The target was a glycoside hydrolase family 13 domain protein, with this sequence: MAKKKMETGGKAKSAKNASAKKRVTFFMRAPEAKEVSVAGDFNGWDAKKHPMKLDKTGLWKKIVMVAPGRCEYKFLVDGDWALNPDTEETCTNEFGTENHVLEI

The starting nanobody, numbered sequentially rather than by an antibody scheme, was: EVQLVESGGGLVQPGRSLTLSCAASGFDIRLFDTGWYRQAPGKQRELVAAISSRKTNYADSVKGRFTISRDNAKNSIYLQMNSLRPEDTALYYCAAWDLSTKELYWGQGTQVTVSS

All structures, and every gain, loss or neutral effect, were computed rather than measured.

The first candidate was S52T/N57P, and the predicted verdict was a loss. In the binder's CDR2, S52 had hydrogen-bonded to target K74, and N57 to the backbone of target G96. The variant could not be placed reliably. Threonine adds a branch and proline cannot donate a hydrogen bond, so either might have been responsible.

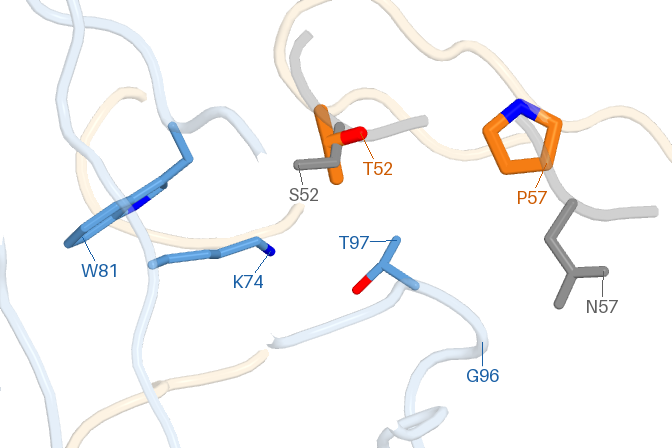
S52T/N57P, with old side chains in gray, new ones in orange, and target K74, W81, G96 and T97 in blue. These views use one predicted model apiece and draw its polar contacts as dashes; the description keeps to bonds found in a majority of the models.

Predicted binding by the S53G variant far surpassed that of the starting design, making it the incumbent. Binder S53 had only grazed target W81, and glycine similarly brushed target D80 and W81, so contacts did not explain the gain. Removing the side chain perhaps let CDR2 settle more comfortably.

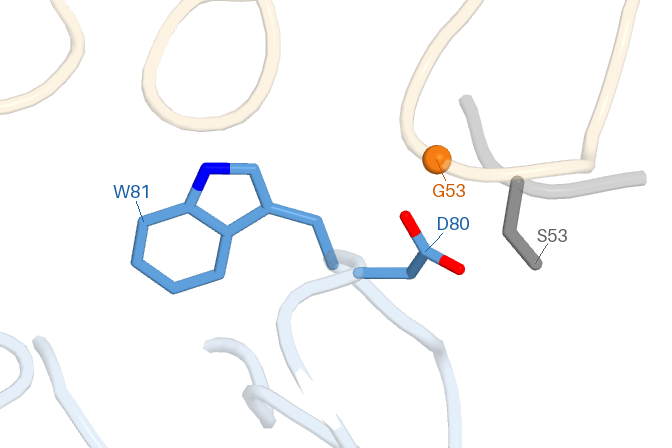
S53G beside target D80 and W81.

Checked in silico, D33Y/G53L looked like a severe downgrade. In CDR1, binder D33 had formed a salt bridge with target K74 and a hydrogen bond to target T97. The pair removed that charge and added bulk at both positions, and no dependable binding mode emerged.

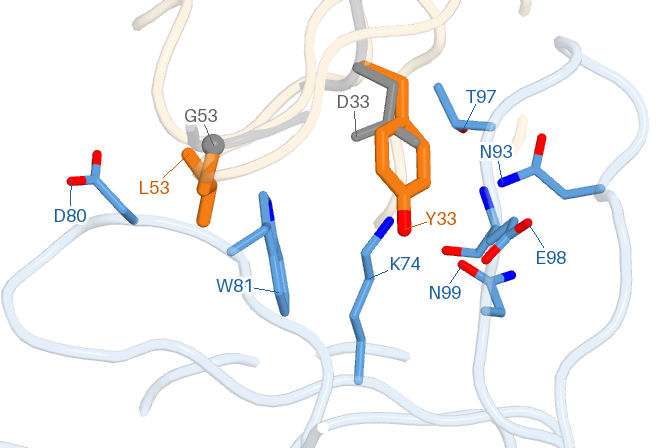
D33Y/G53L laid onto the incumbent's pose, near target K74, D80, W81 and T97.

With S52D, modelled binding suffered. The binder's aspartate made a salt bridge to target K74 in place of serine's hydrogen bond, but lost the packing against target T97. Since binder D33 already paired with that lysine, a second carboxylate may not have repaid the cost of shedding its water.

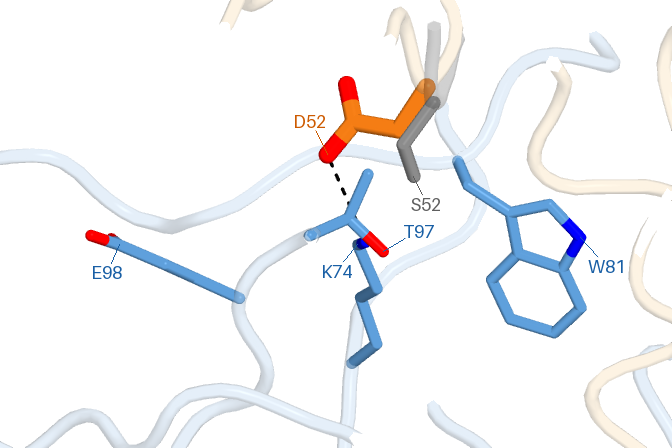
S52D with target K74, T97 and E98.

D33Y/G35V was predicted to leave the binder holding the target far less tightly. Binder G35 had lain just within reach of target F95, where valine may have lacked room, but the complex was too uncertain to tell. This candidate shared D33Y with an earlier steep loss, casting suspicion on removal of the aspartate.

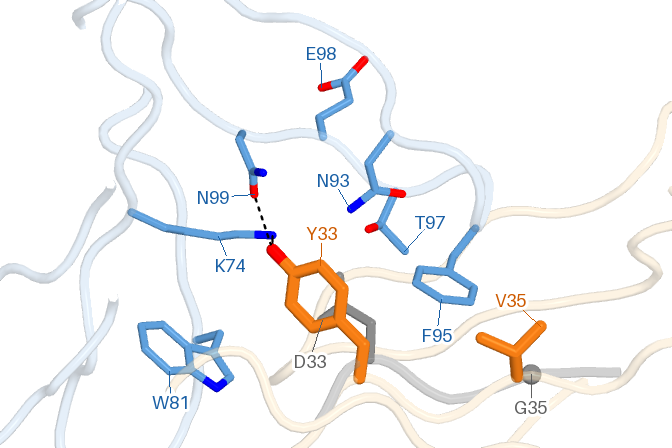
D33Y/G35V near target K74, F95 and T97.

In the S52Y/G53S variant, the computed interaction was greatly weakened. Binder Y52 lay against target T97 and E98 without the hydrogen bond to target K74, which binder S53 now supplied. That replacement was evidently insufficient, and both the large ring and the reversal of the helpful glycine mutation could have contributed.

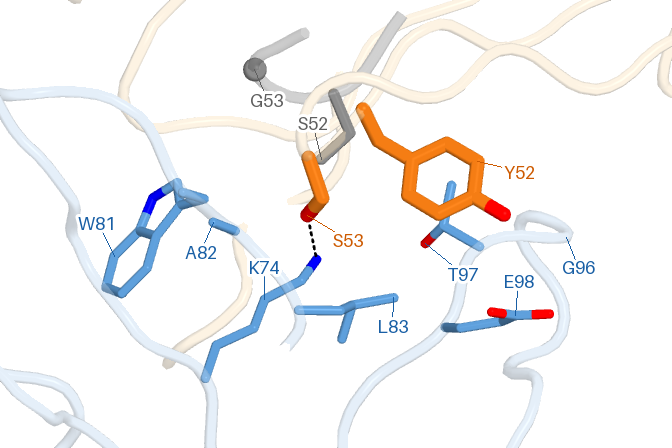
S52Y/G53S among target K74, A82, T97 and E98.

For K102M, the predicted verdict was a loss. In CDR3, binder K102 had made only glancing contact with target D41 and W45, whereas methionine rested against W45. The extra packing came at the price of a positive charge, which may have been useful near the target's acidic residues.

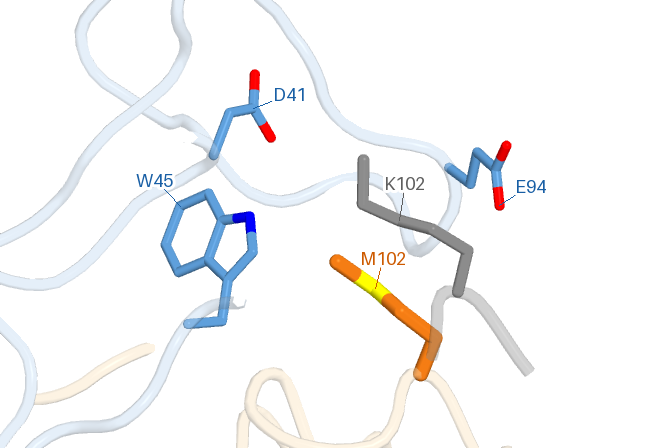
K102M with target D41, W45 and E94.

Modelled binding by the W97V variant trailed that of the incumbent. The binder's tryptophan had covered target E94 and F95, while valine scarcely reached F95. Although binder D33 gained a hydrogen bond to target N93, a small aliphatic side chain apparently could not replace the broad ring.

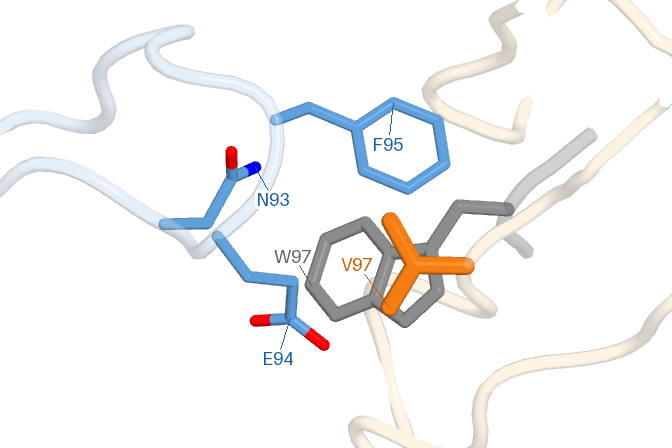
W97V facing target N93, E94 and F95.

In silico, S52F/R54H looked like a downgrade. Binder F52 packed against target K74, L83, T97 and E98 but had no hydroxyl to offer the lysine. Histidine lost binder R54's salt bridge to target D80 and found no lasting partner. A new backbone hydrogen bond between binder G53 and target W81 did not make up the difference.

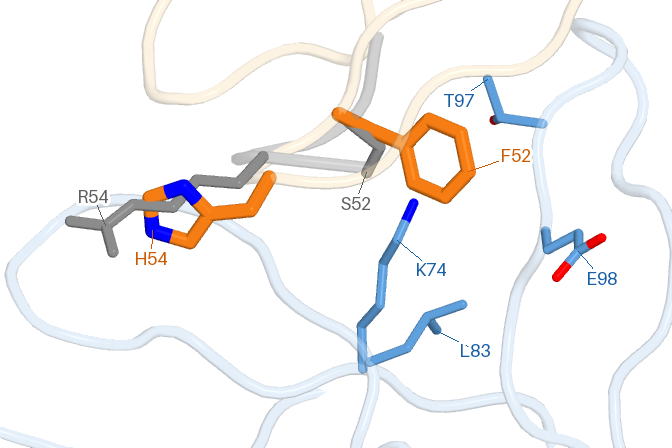
S52F/R54H, with the incumbent laid onto the new pose, near target K74, L83, T97 and E98.

With S52F alone, predicted binding suffered badly. The ring touched target L83, T97 and E98, but the hydrogen bond to target K74 was again missing. This isolated phenylalanine as harmful and suggested that the site preferred a small, neutral, polar residue. Why the version with R54H fared less poorly remained uncertain.

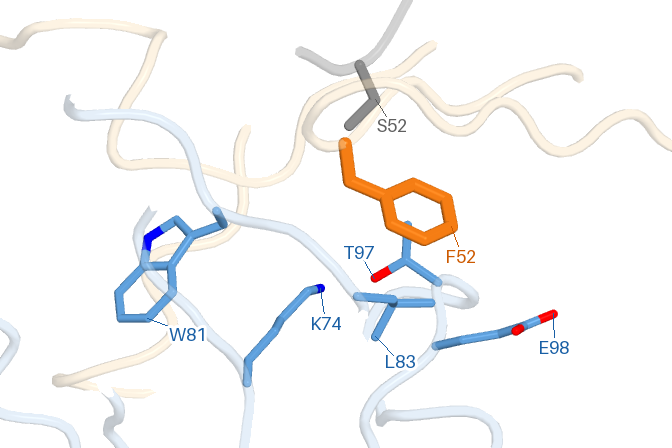
S52F beside target K74, L83, T97 and E98.

K55R/W97Y was expected to leave the binder gripping more tightly, and both mutations were carried forward. Binder R55 kept lysine's packing against target L83 and added a salt bridge to target E98. Binder Y97 preserved an aromatic face against target E94 and F95, reached target N93, and hydrogen-bonded to E94. Elsewhere, binder K102 paired with target D41. Each mutation added a polar bond while retaining packing, so neither could take sole credit.

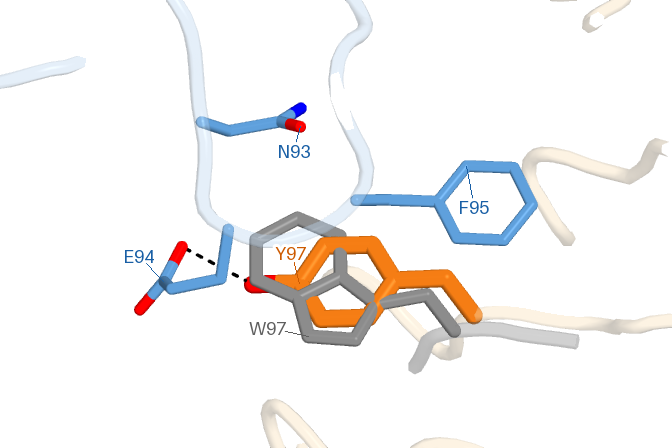
W97Y with target N93, E94 and F95.

In the D33T variant, the modelled interaction was sharply weakened, and no trustworthy pose was found. Threonine is small and can hydrogen-bond, but cannot form a salt bridge to target K74. Because this mutation came alone and added little bulk, it suggested that the binder needed the carboxylate itself.

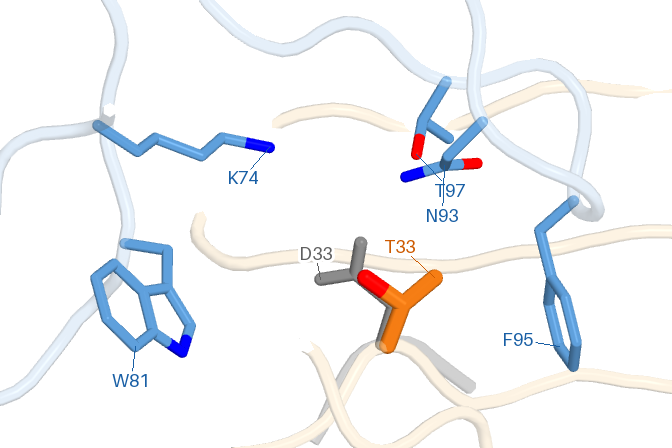
D33T near target K74, F95 and T97.

The computed verdict on R30H/L99W was neutral, and the incumbent stayed. Binder W99 kept leucine's contacts with target W45 and W81 and spread onto target K74, N93, E94 and N99. However, binder H30 lacked arginine's salt bridge to target D80, and binder K102 lost its bridge to target D41. Broader packing and lost charge pairs may have cancelled out.

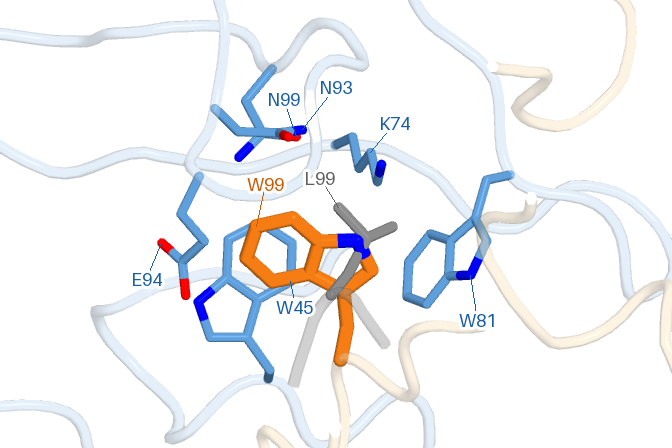
L99W among target W45, K74, W81 and E94.

Predicted binding by the N57K/S100A variant surpassed that of the incumbent, which it replaced. Binder K57 retained asparagine's hydrogen bond to the backbone of target G96. Binder A100 settled against target W45, which serine had merely skimmed. A methyl group suits an indole surface, offering a plausible explanation, although the lysine could also have contributed.

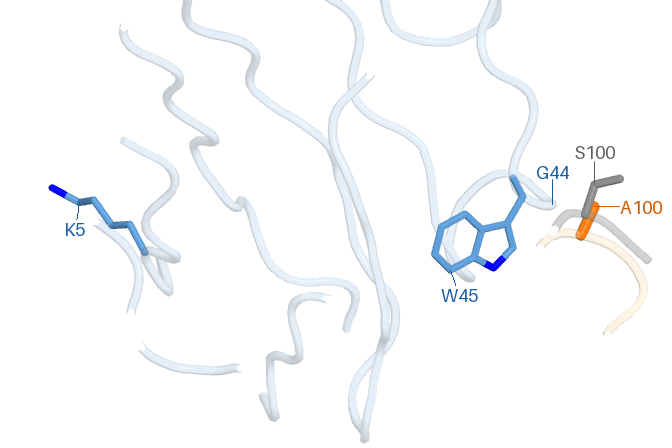
S100A beside target G44 and W45.

Checked computationally, R55K/Y97L looked like a major downgrade. Returning binder position 55 to lysine lost the salt bridge to target E98 and most contact with target L83. Binder L97 still met target N93 and F95 but no longer engaged E94. Losing polar bonds to both glutamates probably mattered, in unknown proportions.

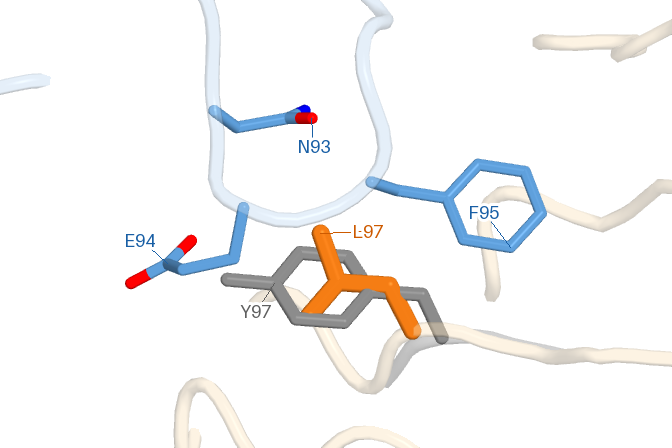
Y97L facing target N93, E94 and F95.

With A95Y, computed binding suffered heavily. The binder's tyrosine kept alanine's contact with target F95 and even hydrogen-bonded to its backbone. Yet binder Y37 lost its own bond to that backbone, and binder D33 lost its packing against F95. The larger side chain seemed to disrupt an arrangement that already fitted.

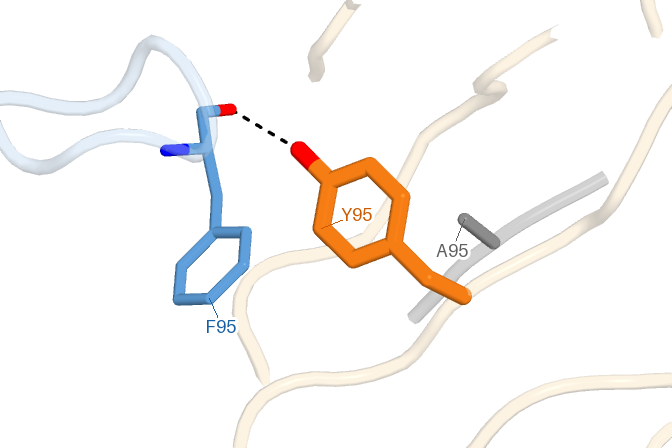
A95Y beside target F95.

F32Y/Y97R was predicted to leave the nanobody bound much less tightly. Either ring at binder position 32 only brushed target W81. Binder R97 kept tyrosine's packing partners and formed a salt bridge to target E94, while binder Y37's hydrogen bond moved from the backbone of target F95 to that of E94. The fit around this target loop may have shifted unfavorably, though neither mutation was tested alone.

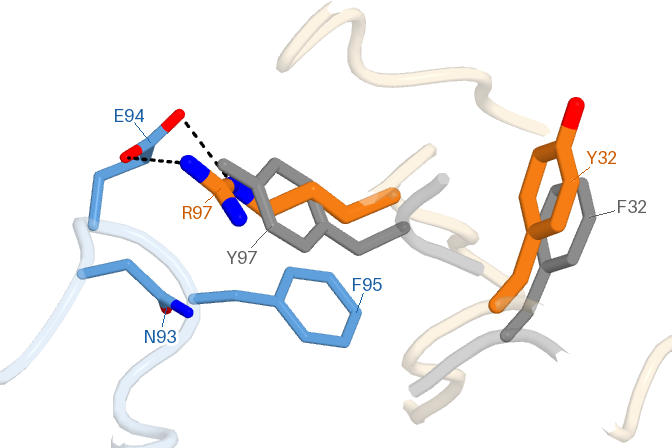
F32Y/Y97R with target N93, E94 and F95.

In the A95V/Y97S variant, the predicted interaction was weakened. Both new binder residues touched target F95, but serine gave up the packing against target N93 and E94 and the hydrogen bond to E94. This again fitted a preference for an aromatic ring at binder position 97, with valine's effect unresolved.

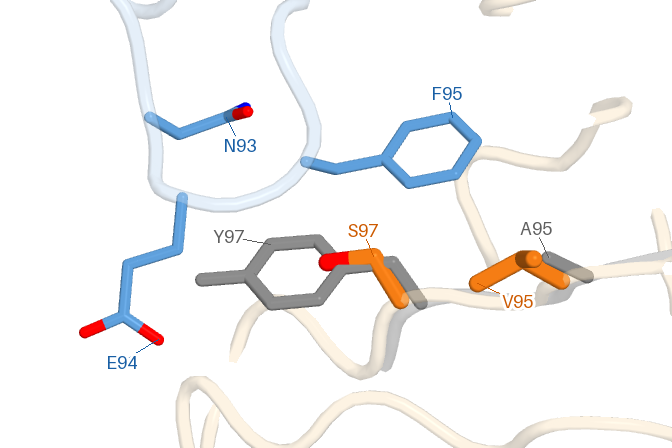
A95V/Y97S near target N93, E94 and F95.

For L104I, the computed verdict was a gain, and the mutation was kept. Both binder side chains packed against target F95, so the contacts offered no clear explanation. Isoleucine branches closer to the backbone and may have presented a better-fitting hydrophobic surface.

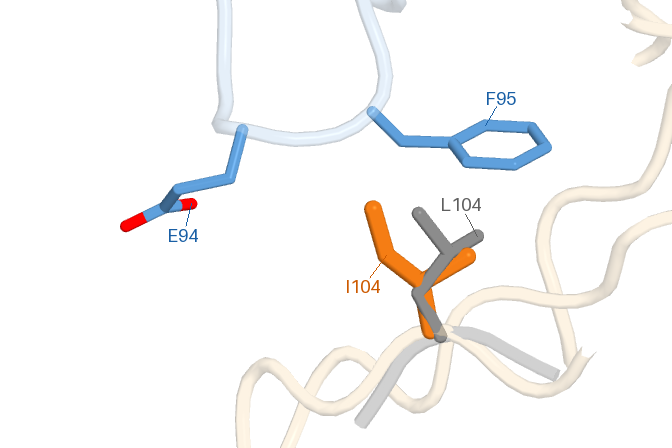
L104I beside target E94 and F95.

The best design overall carried S53G/K55R/N57K/W97Y/S100A/L104I and was predicted to bind far better than the start, with a confidently modelled interface: EVQLVESGGGLVQPGRSLTLSCAASGFDIRLFDTGWYRQAPGKQRELVAAISGRRTKYADSVKGRFTISRDNAKNSIYLQMNSLRPEDTALYYCAAYDLATKEIYWGQGTQVTVSS

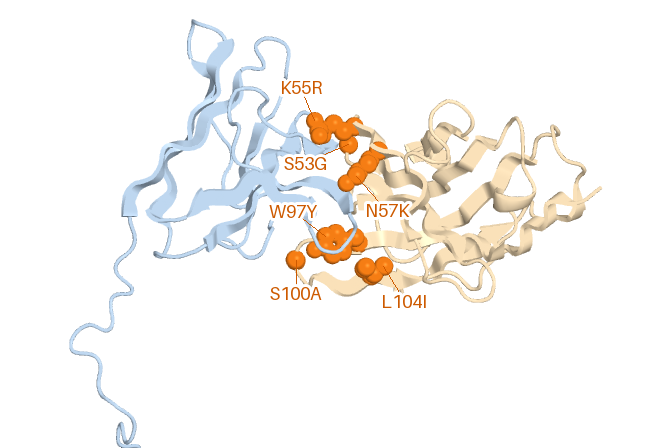
The whole final complex, with the target in pale blue, the binder in pale orange, and side chains differing from the start as orange spheres.

The predictions favored a binder that gave target K74 compact polar partners: aspartate at position 33 and serine at 52, both also touching target T97, with glycine next door at 53. Around target F95, they favored a small residue at binder position 95, isoleucine at 104 and an aromatic ring at 97, where tyrosine also bonded to target E94. Binder L31, Y37 and K57 hydrogen-bonded to target W81, F95 and G96, respectively.

Around this core, the favored design paired binder R54 and R70 with target D80, and binder R55 with target E98. It kept lysine at 102 and covered target W45 with nonpolar L99 and A100. The predictions argued against removing the binder's charge at 33 or 102, placing a ring or an acid at 52, shrinking 97, or crowding 95 with a ring. New salt bridges and hydrogen bonds tended to accompany predicted gains when the established contacts survived alongside them.